Mutating a minibinder against the GTPase Obg

Our target is the Obg domain of the GTPase Obg from Agrobacterium fabrum.

Target sequence: MKFLDEAKVYIKSGDGGAGAVSFRREKFIEFGGPDGGDGGRGGDVWVEVVNGLNTLIDFRFQQHFKASIGQHGMGKTRTGAKGSDVVLKVPVGTQIFEEDNETLIMDLTKEGQRFRLAAGGNGGFGNAYFKSSTNQAPTHANPGLAGEEKTIWLRLKLI

Starting binder: QLNEYIDEFKKLIKELKKKNPEKYEKLIPKFFKLYFEASKYKKNPEKYEEILKKFIEILKEELEQ

Predicted starting complex, target first:
């Protein structure tokens, strides 16, 4: 009899987007000030207990879960869009372990319970912060921060 | 961790700009330095976090006055 009561999965939350380096041109000003907005935050990776699941079989067919990156900042102080989250749907009674398959991260015991496995990276700073210092404003992008990546084990308790 | 410090930094800088624009303007050269050093240490988050924590302390002190 072959039953999988555990699954090894790779997760990665989204990287943040870079901040914009942009300068506004205004009709009556010799040069416009910096107006670059921040990069967007990367998407998170979640796990959620859902009703109607009683196996981990779906994780036999999908073992890599990656949330979307945050979008780059834009001119006119516009922040880049946040990356989309990813949700791992599991049965009640699922335990989550680190890659060693021994260290418990979380025990999911209630329907509808959610837990964030990986946080998305923050977006980079845009150059709009330097509006009053246009002759010293940055000319290269501030990068977004990386998301988290890790390998985990899902284990479904019997009983 | 680093995301929480960046969130706090953004809140504090926005609050200082609103409540005391004169102090905000005096801190722009330090923020400019943080901006460039953060770009340099993208691969080394520990150094970026250390610099960010120091700047957060400065912002908190300026807001307390």
């Amino acid at each position: 009899m072959k039953f999988l009561d555990e699954a090894k999965v790779y997760i990665k939350s989204g990287d943040g987007g870079a901040g914009a380096v942009s300068f506004r041109r205004e009709k009556f000003i010799e040069f416009g000030g910096p107006d670059g907005g921040d990069g967007g935050r990367g998407g998170d990776v979640w796990v959620e207990v859902v009703n109607g699941l009683n196996t981990l079989i779906d994780f036999r067919f999908q073992q890599h879960f990656k949330a979307s990156i945050g979008q780059h900042g834009m001119g006119k102080t516009r922040t880049g869009a946040k990356g989309s989250d990813v949700v791992l749907k599991v049965p009640v009674g699922t335990q989550i372990f680190e890659e060693d398959n021994e260290t418990l991260i979380m025990d999911l015991t209630k329907e509808g319970q959610r837990f964030r496995l990986a946080a998305g990276g923050n977006g980079g700073f845009g150059n709009a912060y330097f509006k009053s210092s246009t002759n010293q404003a940055p000319t290269h992008a501030n990068p977004g921060l990386a998301g988290e990546e890790k390998t985990i084990w899902l284990r479904l308790k019997l009983i | 961790q680093l995301n929480e410090y960046i969130d706090e930094f953004k809140k504090l800088i926005k609050e200082l700009k609103k409540k005391n624009p004169e102090k905000y303007e005096k801190l722009i050269p330090k923020f400019f330095k943080l901006y460039f050093e953060a770009s340099k240490y993208k691969k080394n988050p520990e150094k970026y976090e250390e610099i960010l924590k120091k700047f957060i302390e400065i912002l908190k002190e300026e807001l307390e006055q």

All structures and binding changes here are computer predictions, not laboratory measurements.

1. We begin with N3Y, D7I, F31Y and A38H. The binder's Asn3 hydrogen-bonds to target Gly120 and Asn122, Asp7 pairs with target Arg41, Phe31 rests against target Phe125, Tyr129 and Phe130, and Ala38 grazes target Asn142. This mutant underperforms in silico. No reliable binding arrangement emerges, so lost polar contacts are only one possible cause.

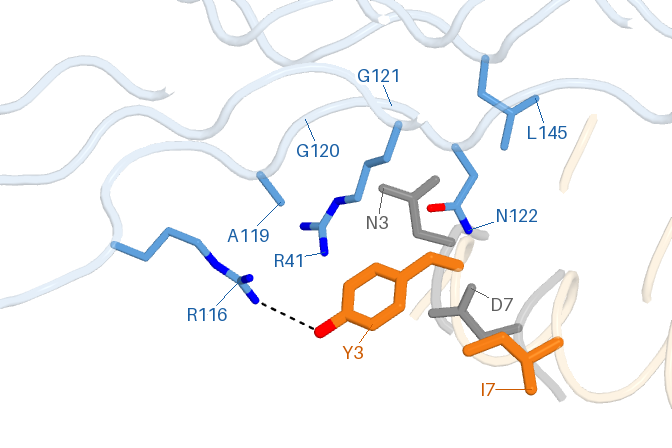
N3Y and D7I near target Arg41, Gly120 and Asn122, with old side chains gray, new ones orange and target residues blue. Dashes in these pictures mark polar contacts in a single prediction; the discussion ignores those that don't recur across predictions.

2. Next comes K10R, in the first helix, where the lysine forms a salt bridge with target Asp38 and leans on Phe125. The calculation favors it, and it becomes the parent sequence. The binder shifts, and arginine keeps both contacts while adding hydrogen bonds to target Asn122 and the Gly123 backbone. Its broad guanidinium group probably helps by reaching several partners at once.

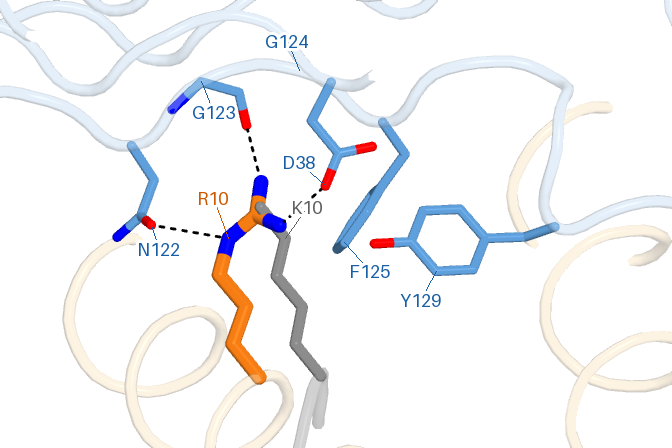
K10R with target Asp38, Asn122, Gly123 and Phe125.

3. Now take L2M, Y24H, F36A and Y48F. Binder Leu2 touches target Leu145, Phe36 meets target Phe125, Pro138 and Asn142, and the two tyrosines make only glancing contacts. In silico, the mutant underperforms badly and cannot be placed with confidence. Losing the Phe36 ring may contribute.

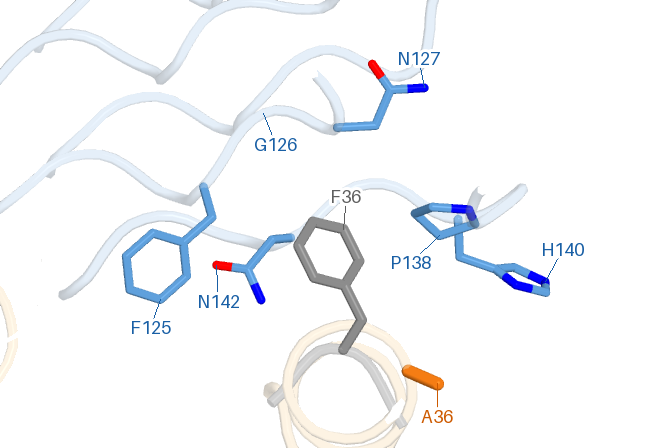
F36A beside target Phe125, Pro138 and Asn142.

4. L2M and I28V alter side chains that touch target Leu145 and Tyr129, respectively. The calculation is essentially indifferent, so the parent sequence stays. Methionine still reaches Leu145, while valine, in a shifted complex, meets target Phe130, Ser132 and Asn135. These conservative mutations seem to trade contacts evenly.

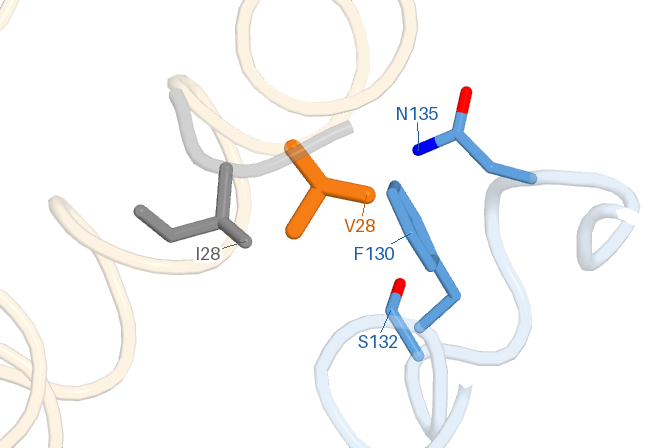
I28V near target Phe130, Ser132 and Asn135, with the old binder overlaid on the new pose.

5. F36V replaces the second-helix ring that lies against target Phe125, Pro138 and Asn142. This mutant is disfavored by the calculation. The binder moves, and valine only brushes target His140, suggesting that it is too short to cover the same surface.

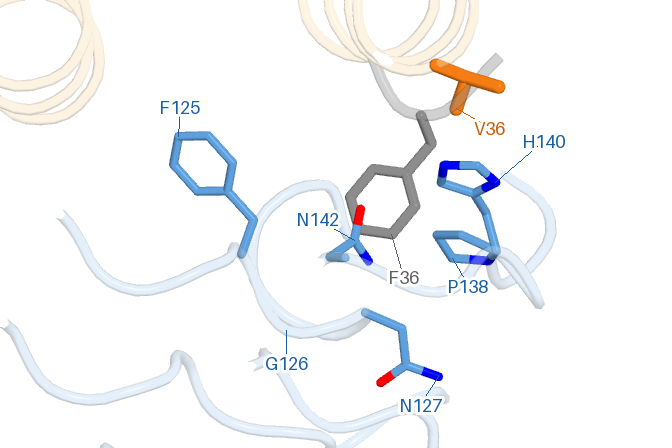
F36V with target Phe125, Pro138, His140 and Asn142.

6. Staying in the second helix, consider F32R, K33L, Y35A and S39E. Binder Phe32 contacts target Phe125, Tyr129 and Phe130. The lysine skims Phe130, the tyrosine touches Phe125, and the serine hydrogen-bonds to target His140. The calculation strongly disfavors the set and finds no dependable complex. Stripping two rings from an aromatic interface is a plausible cause.

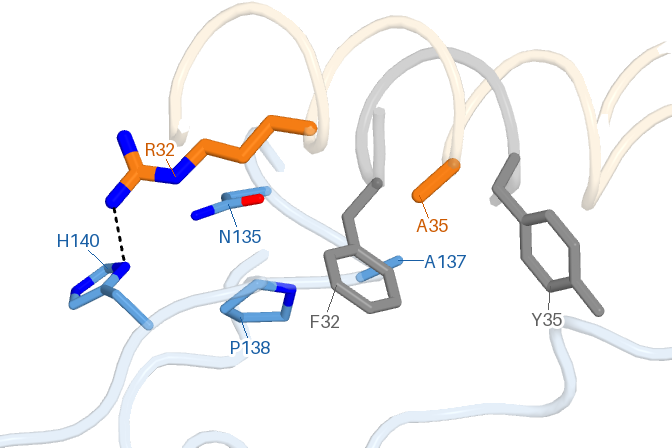
F32R and Y35A near target Asn135, Pro138 and His140, with the old binder overlaid on the new pose.

7. K14D changes a lysine with no lasting target contact, and F36A removes the ring facing target Phe125, Pro138 and Asn142. Together they underperform in silico. Alanine touches target His140 instead, and binder Arg10 loses its bond to target Asn122. Reduced packing may be responsible, though the charge reversal could also matter.

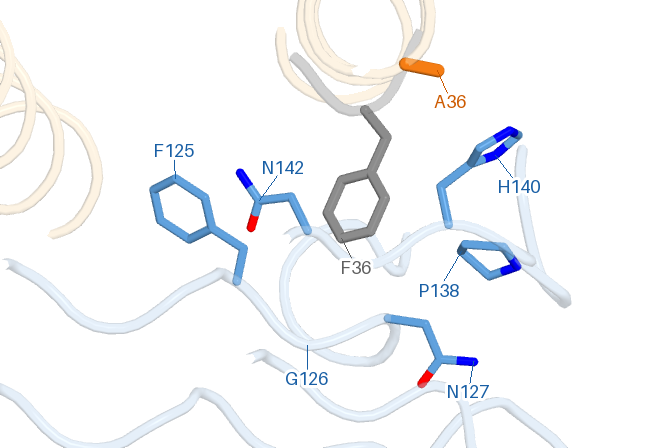
F36A among target Phe125, Pro138, His140 and Asn142.

8. Here we have R10K, P29E, K33E and Y48F. Binder Arg10 bonds to target Asp38, Asn122 and Gly123, while the other three hardly reach the target. The mutant underperforms by a wide margin, without a trustworthy placement. It undoes an earlier gain, but we cannot blame that reversal alone.

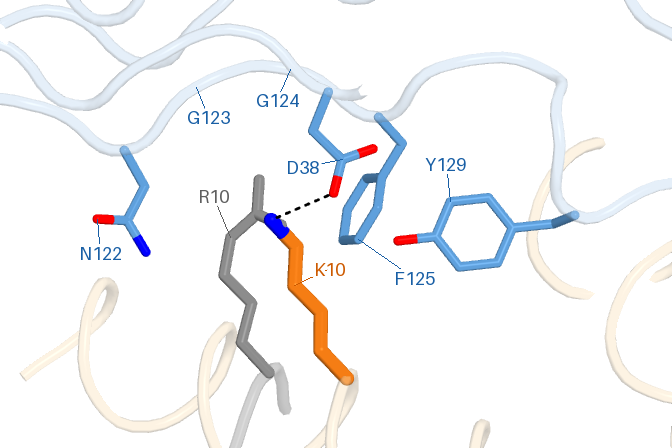
R10K beside target Asp38, Asn122 and Gly123.

9. What about E25D with I28V? Binder Glu25 has no stable partner, and Ile28 lies against target Tyr129. The pair outperforms the parent sequence in silico, and both mutations carry forward. Valine keeps that contact, and aspartate just reaches target Lys131. These small differences do not explain the gain.

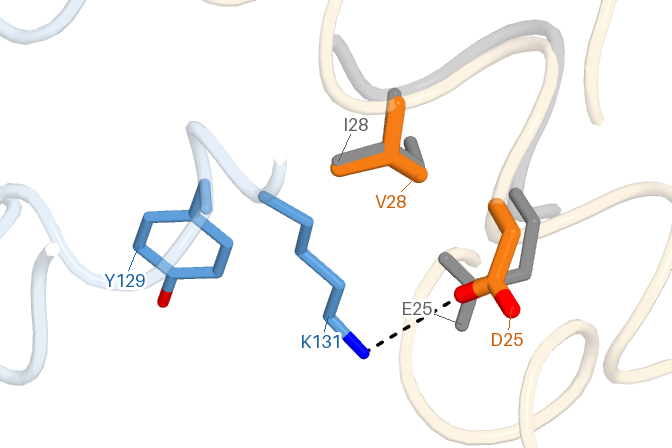
I28V and E25D near target Tyr129 and Lys131.

10. We turn to I6Q, K14D, F32A and K42A. Binder Ile6 sits against target Asn122, Phe125 and Leu145, and Phe32 against target Phe125, Tyr129 and Phe130, while both lysines make little or no contact. Favored by the calculation, this mutant becomes the parent sequence. The binder shifts, and Gln6 hydrogen-bonds to target Asn122 and the Gly123 backbone while still touching Phe125 and Leu145. Binder Ala32 retains target Phe130, though Asp7 loses its salt bridge to target Arg41. Glutamine plausibly suits this loop's exposed polar groups, but the credit belongs to the whole set.

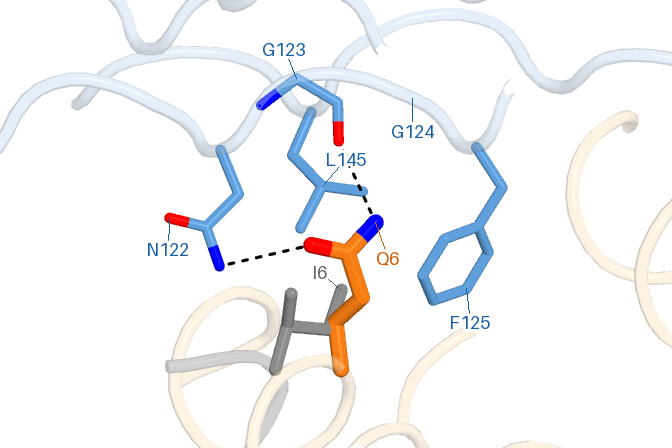
I6Q with target Asn122, Gly123, Phe125 and Leu145.

11. Now F36A comes alone, in a parent sequence where the ring rests on target His140. It underperforms sharply in silico. Alanine merely grazes target Asn142, and the first helix loses packing contacts with target Leu145, Phe130 and Tyr129. In this background, the ring may help seat the whole binder.

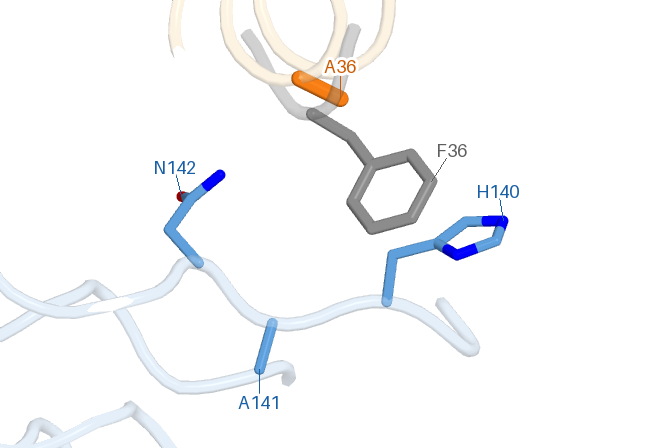
F36A beside target His140, Ala141 and Asn142.

12. N3S, Q6L, D7H and I13V all fall in the first helix. Binder Asn3, Gln6 and Asp7 each hydrogen-bond to target Asn122, and Ile13 touches target Tyr129. The mutant is heavily disfavored by the calculation, leaving no credible complex to inspect. Disruption of the bonds around Asn122 is a reasonable guess.

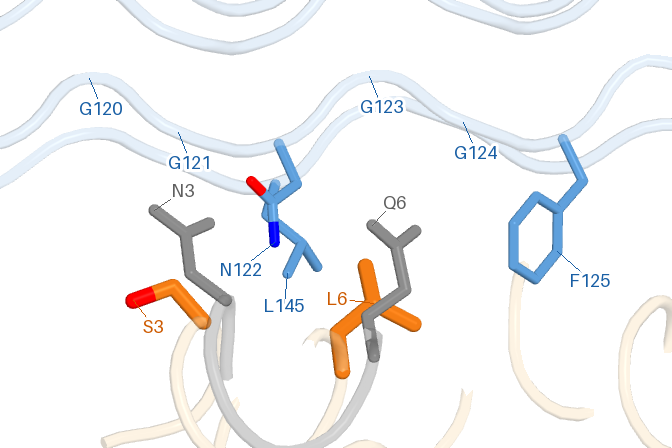
N3S and Q6L near target Gly120, Asn122 and Gly123.

13. Consider Y5K, F36A, S39A and F55I. Binder Phe36 and Ser39 touch target His140 and Pro143, respectively, while the binder's Tyr5 and Phe55 have no steady target contact. In silico, the mutant roughly ties with the parent sequence, which we keep. Ala36 meets target His140, and Ala39 meets target Asn142. So the ring is dispensable in this combination, although the contacts do not reveal what compensates.

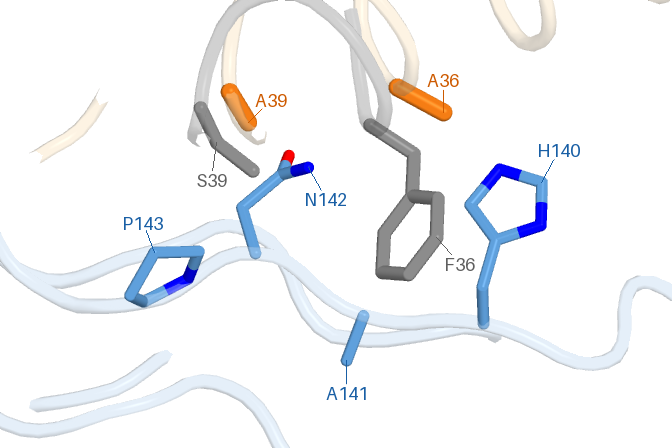
F36A and S39A with target His140, Asn142 and Pro143.

14. L2M by itself changes the leucine lying against target Leu145. The calculation disfavors it. Methionine preserves that contact, but binder Gln6 loses target Phe125, and hydrogen bonds to the target backbone at Lys131 and Ser133 disappear. Branched leucine may position this parent sequence better, though methionine is tolerated in mutant 4.

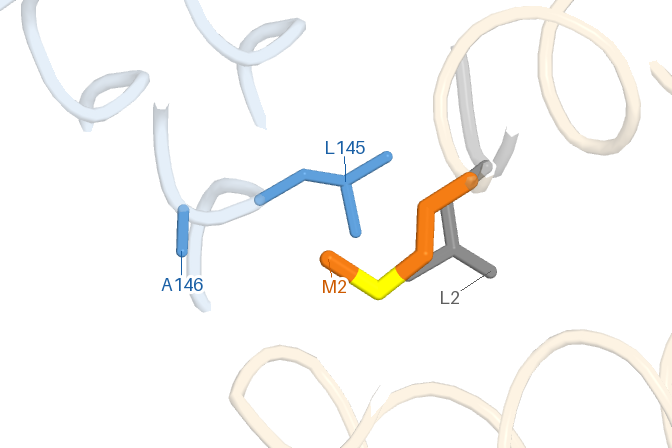
L2M beside target Leu145 and Ala146.

15. Now L2M is joined by N44D. The leucine again starts on target Leu145, while binder Asn44 lies in a loop with no persistent target contact. This mutant underperforms severely in silico, and its placement is uncertain. The added negative charge may worsen matters, but no contact shows how.

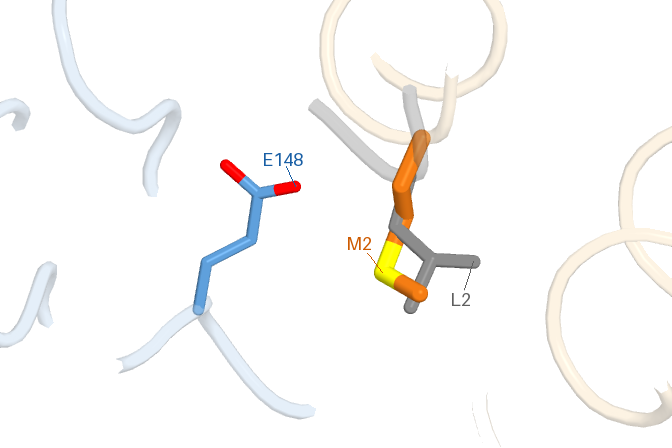
L2M near target Glu148, with the old binder overlaid on the new pose.

16. S39A removes the hydroxyl from a serine touching target Pro143. The mutation is disfavored by the calculation. Alanine still meets Pro143, but the second helix loses contacts with target Thr134, Asn135 and Asn142. Serine perhaps helps align that helix here, a role mutant 13 seems to do without.

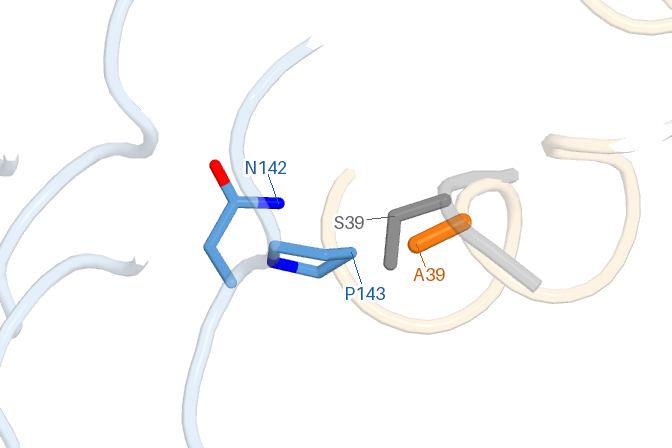
S39A with target Asn142 and Pro143.

17. Next are L2Q, Q6N, D25E and A32G. Binder Leu2 and Ala32 touch target Leu145 and Phe130, respectively, Gln6 bonds to target Asn122 and Gly123, and Asp25 now bonds to target Ser133 and Thr134. The calculation strongly disfavors the mutant and offers no convincing arrangement. Changing the reach of polar side chains could break those bonds, and glycine could loosen the helix.

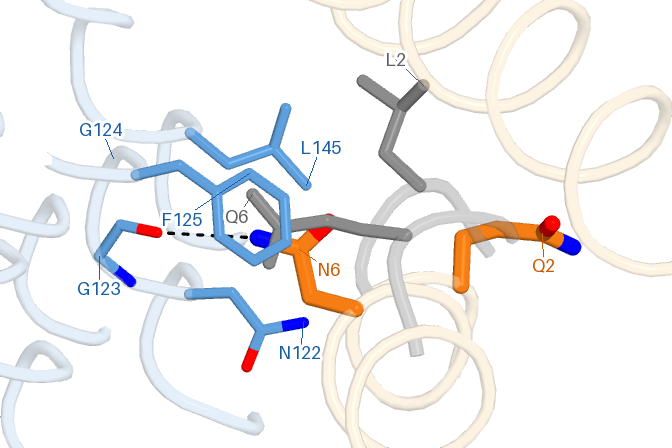
Q6N and L2Q near target Asn122, Gly123 and Leu145.

18. I13L and S39A change residues that rest on target Tyr129 and Pro143, respectively. The pair underperforms in silico. Both contacts survive, but contacts with target Thr134 and Asn135 are lost, as with S39A alone. That mutation may account for the result, leaving leucine's effect unclear.

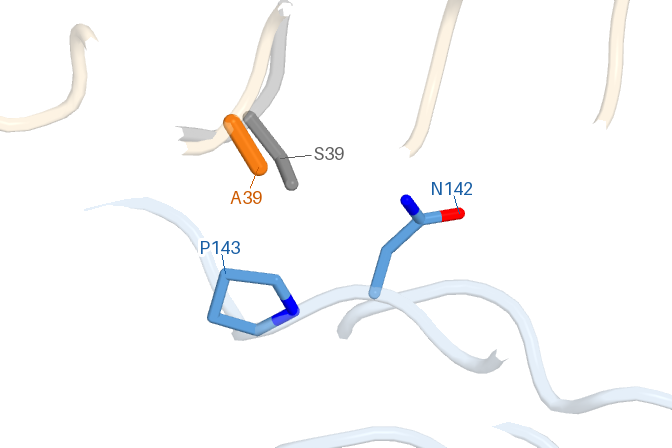
S39A beside target Asn142 and Pro143.

19. Take N3Q with Q6Y. Between them, binder Asn3 and Gln6 hydrogen-bond to the target backbone at Gly120, Asn122 and Gly123. The mutant greatly underperforms in silico, with no well-defined complex. Larger side chains may not fit so close to this loop.

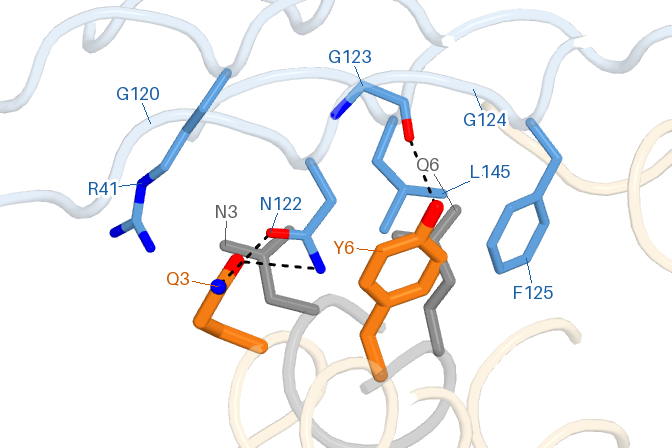
Q6Y and N3Q with target Gly120, Asn122, Gly123 and Phe125.

The best design overall is mutant 10, carrying I6Q, K10R, K14D, E25D, I28V, F32A and K42A. It far outperforms the starting binder in silico, and its interface is predicted with moderate confidence.

Final binder: QLNEYQDEFRKLIDELKKKNPEKYDKLVPKFAKLYFEASKYAKNPEKYEEILKKFIEILKEELEQ

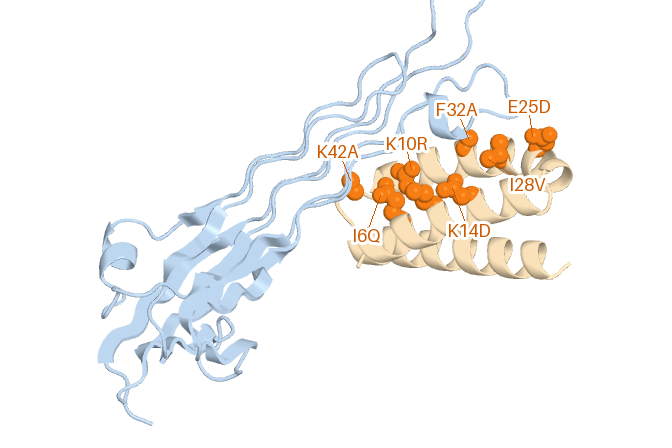
The final complex, with the target pale blue, the binder pale orange and side chains that differ from the start as orange spheres.

So what does this target want? At its glycine-rich loop around Asn122, the predictions favor hydrogen-bonding side chains: the binder's Asn3, Gln6 and Asp7. Binder position 10, opposite target Asp38 and Phe125, does better with arginine than lysine, the only gain traced to a single mutation.

Around these, the predictions favor nonpolar cover. Binder Phe9, Ile13, Val28, Ala32 and Tyr35 meet the target's aromatic patch of Phe125, Tyr129 and Phe130, while binder Leu2 and Tyr48 meet target Leu145. Along the second helix, the favored design bonds Tyr24 and Asp25 to the target loop from Lys131 to Thr134, sets a ring at position 36 against target His140, and keeps serine at 39 beside target Pro143.

The predictions argue against replacing the polar residues at binder positions 3, 6 and 7 with bulky or greasy ones, though that evidence comes from combined mutations. They also disfavor methionine at 2, a small side chain at 36 and alanine at 39 when introduced alone, even though each is tolerated in one combination.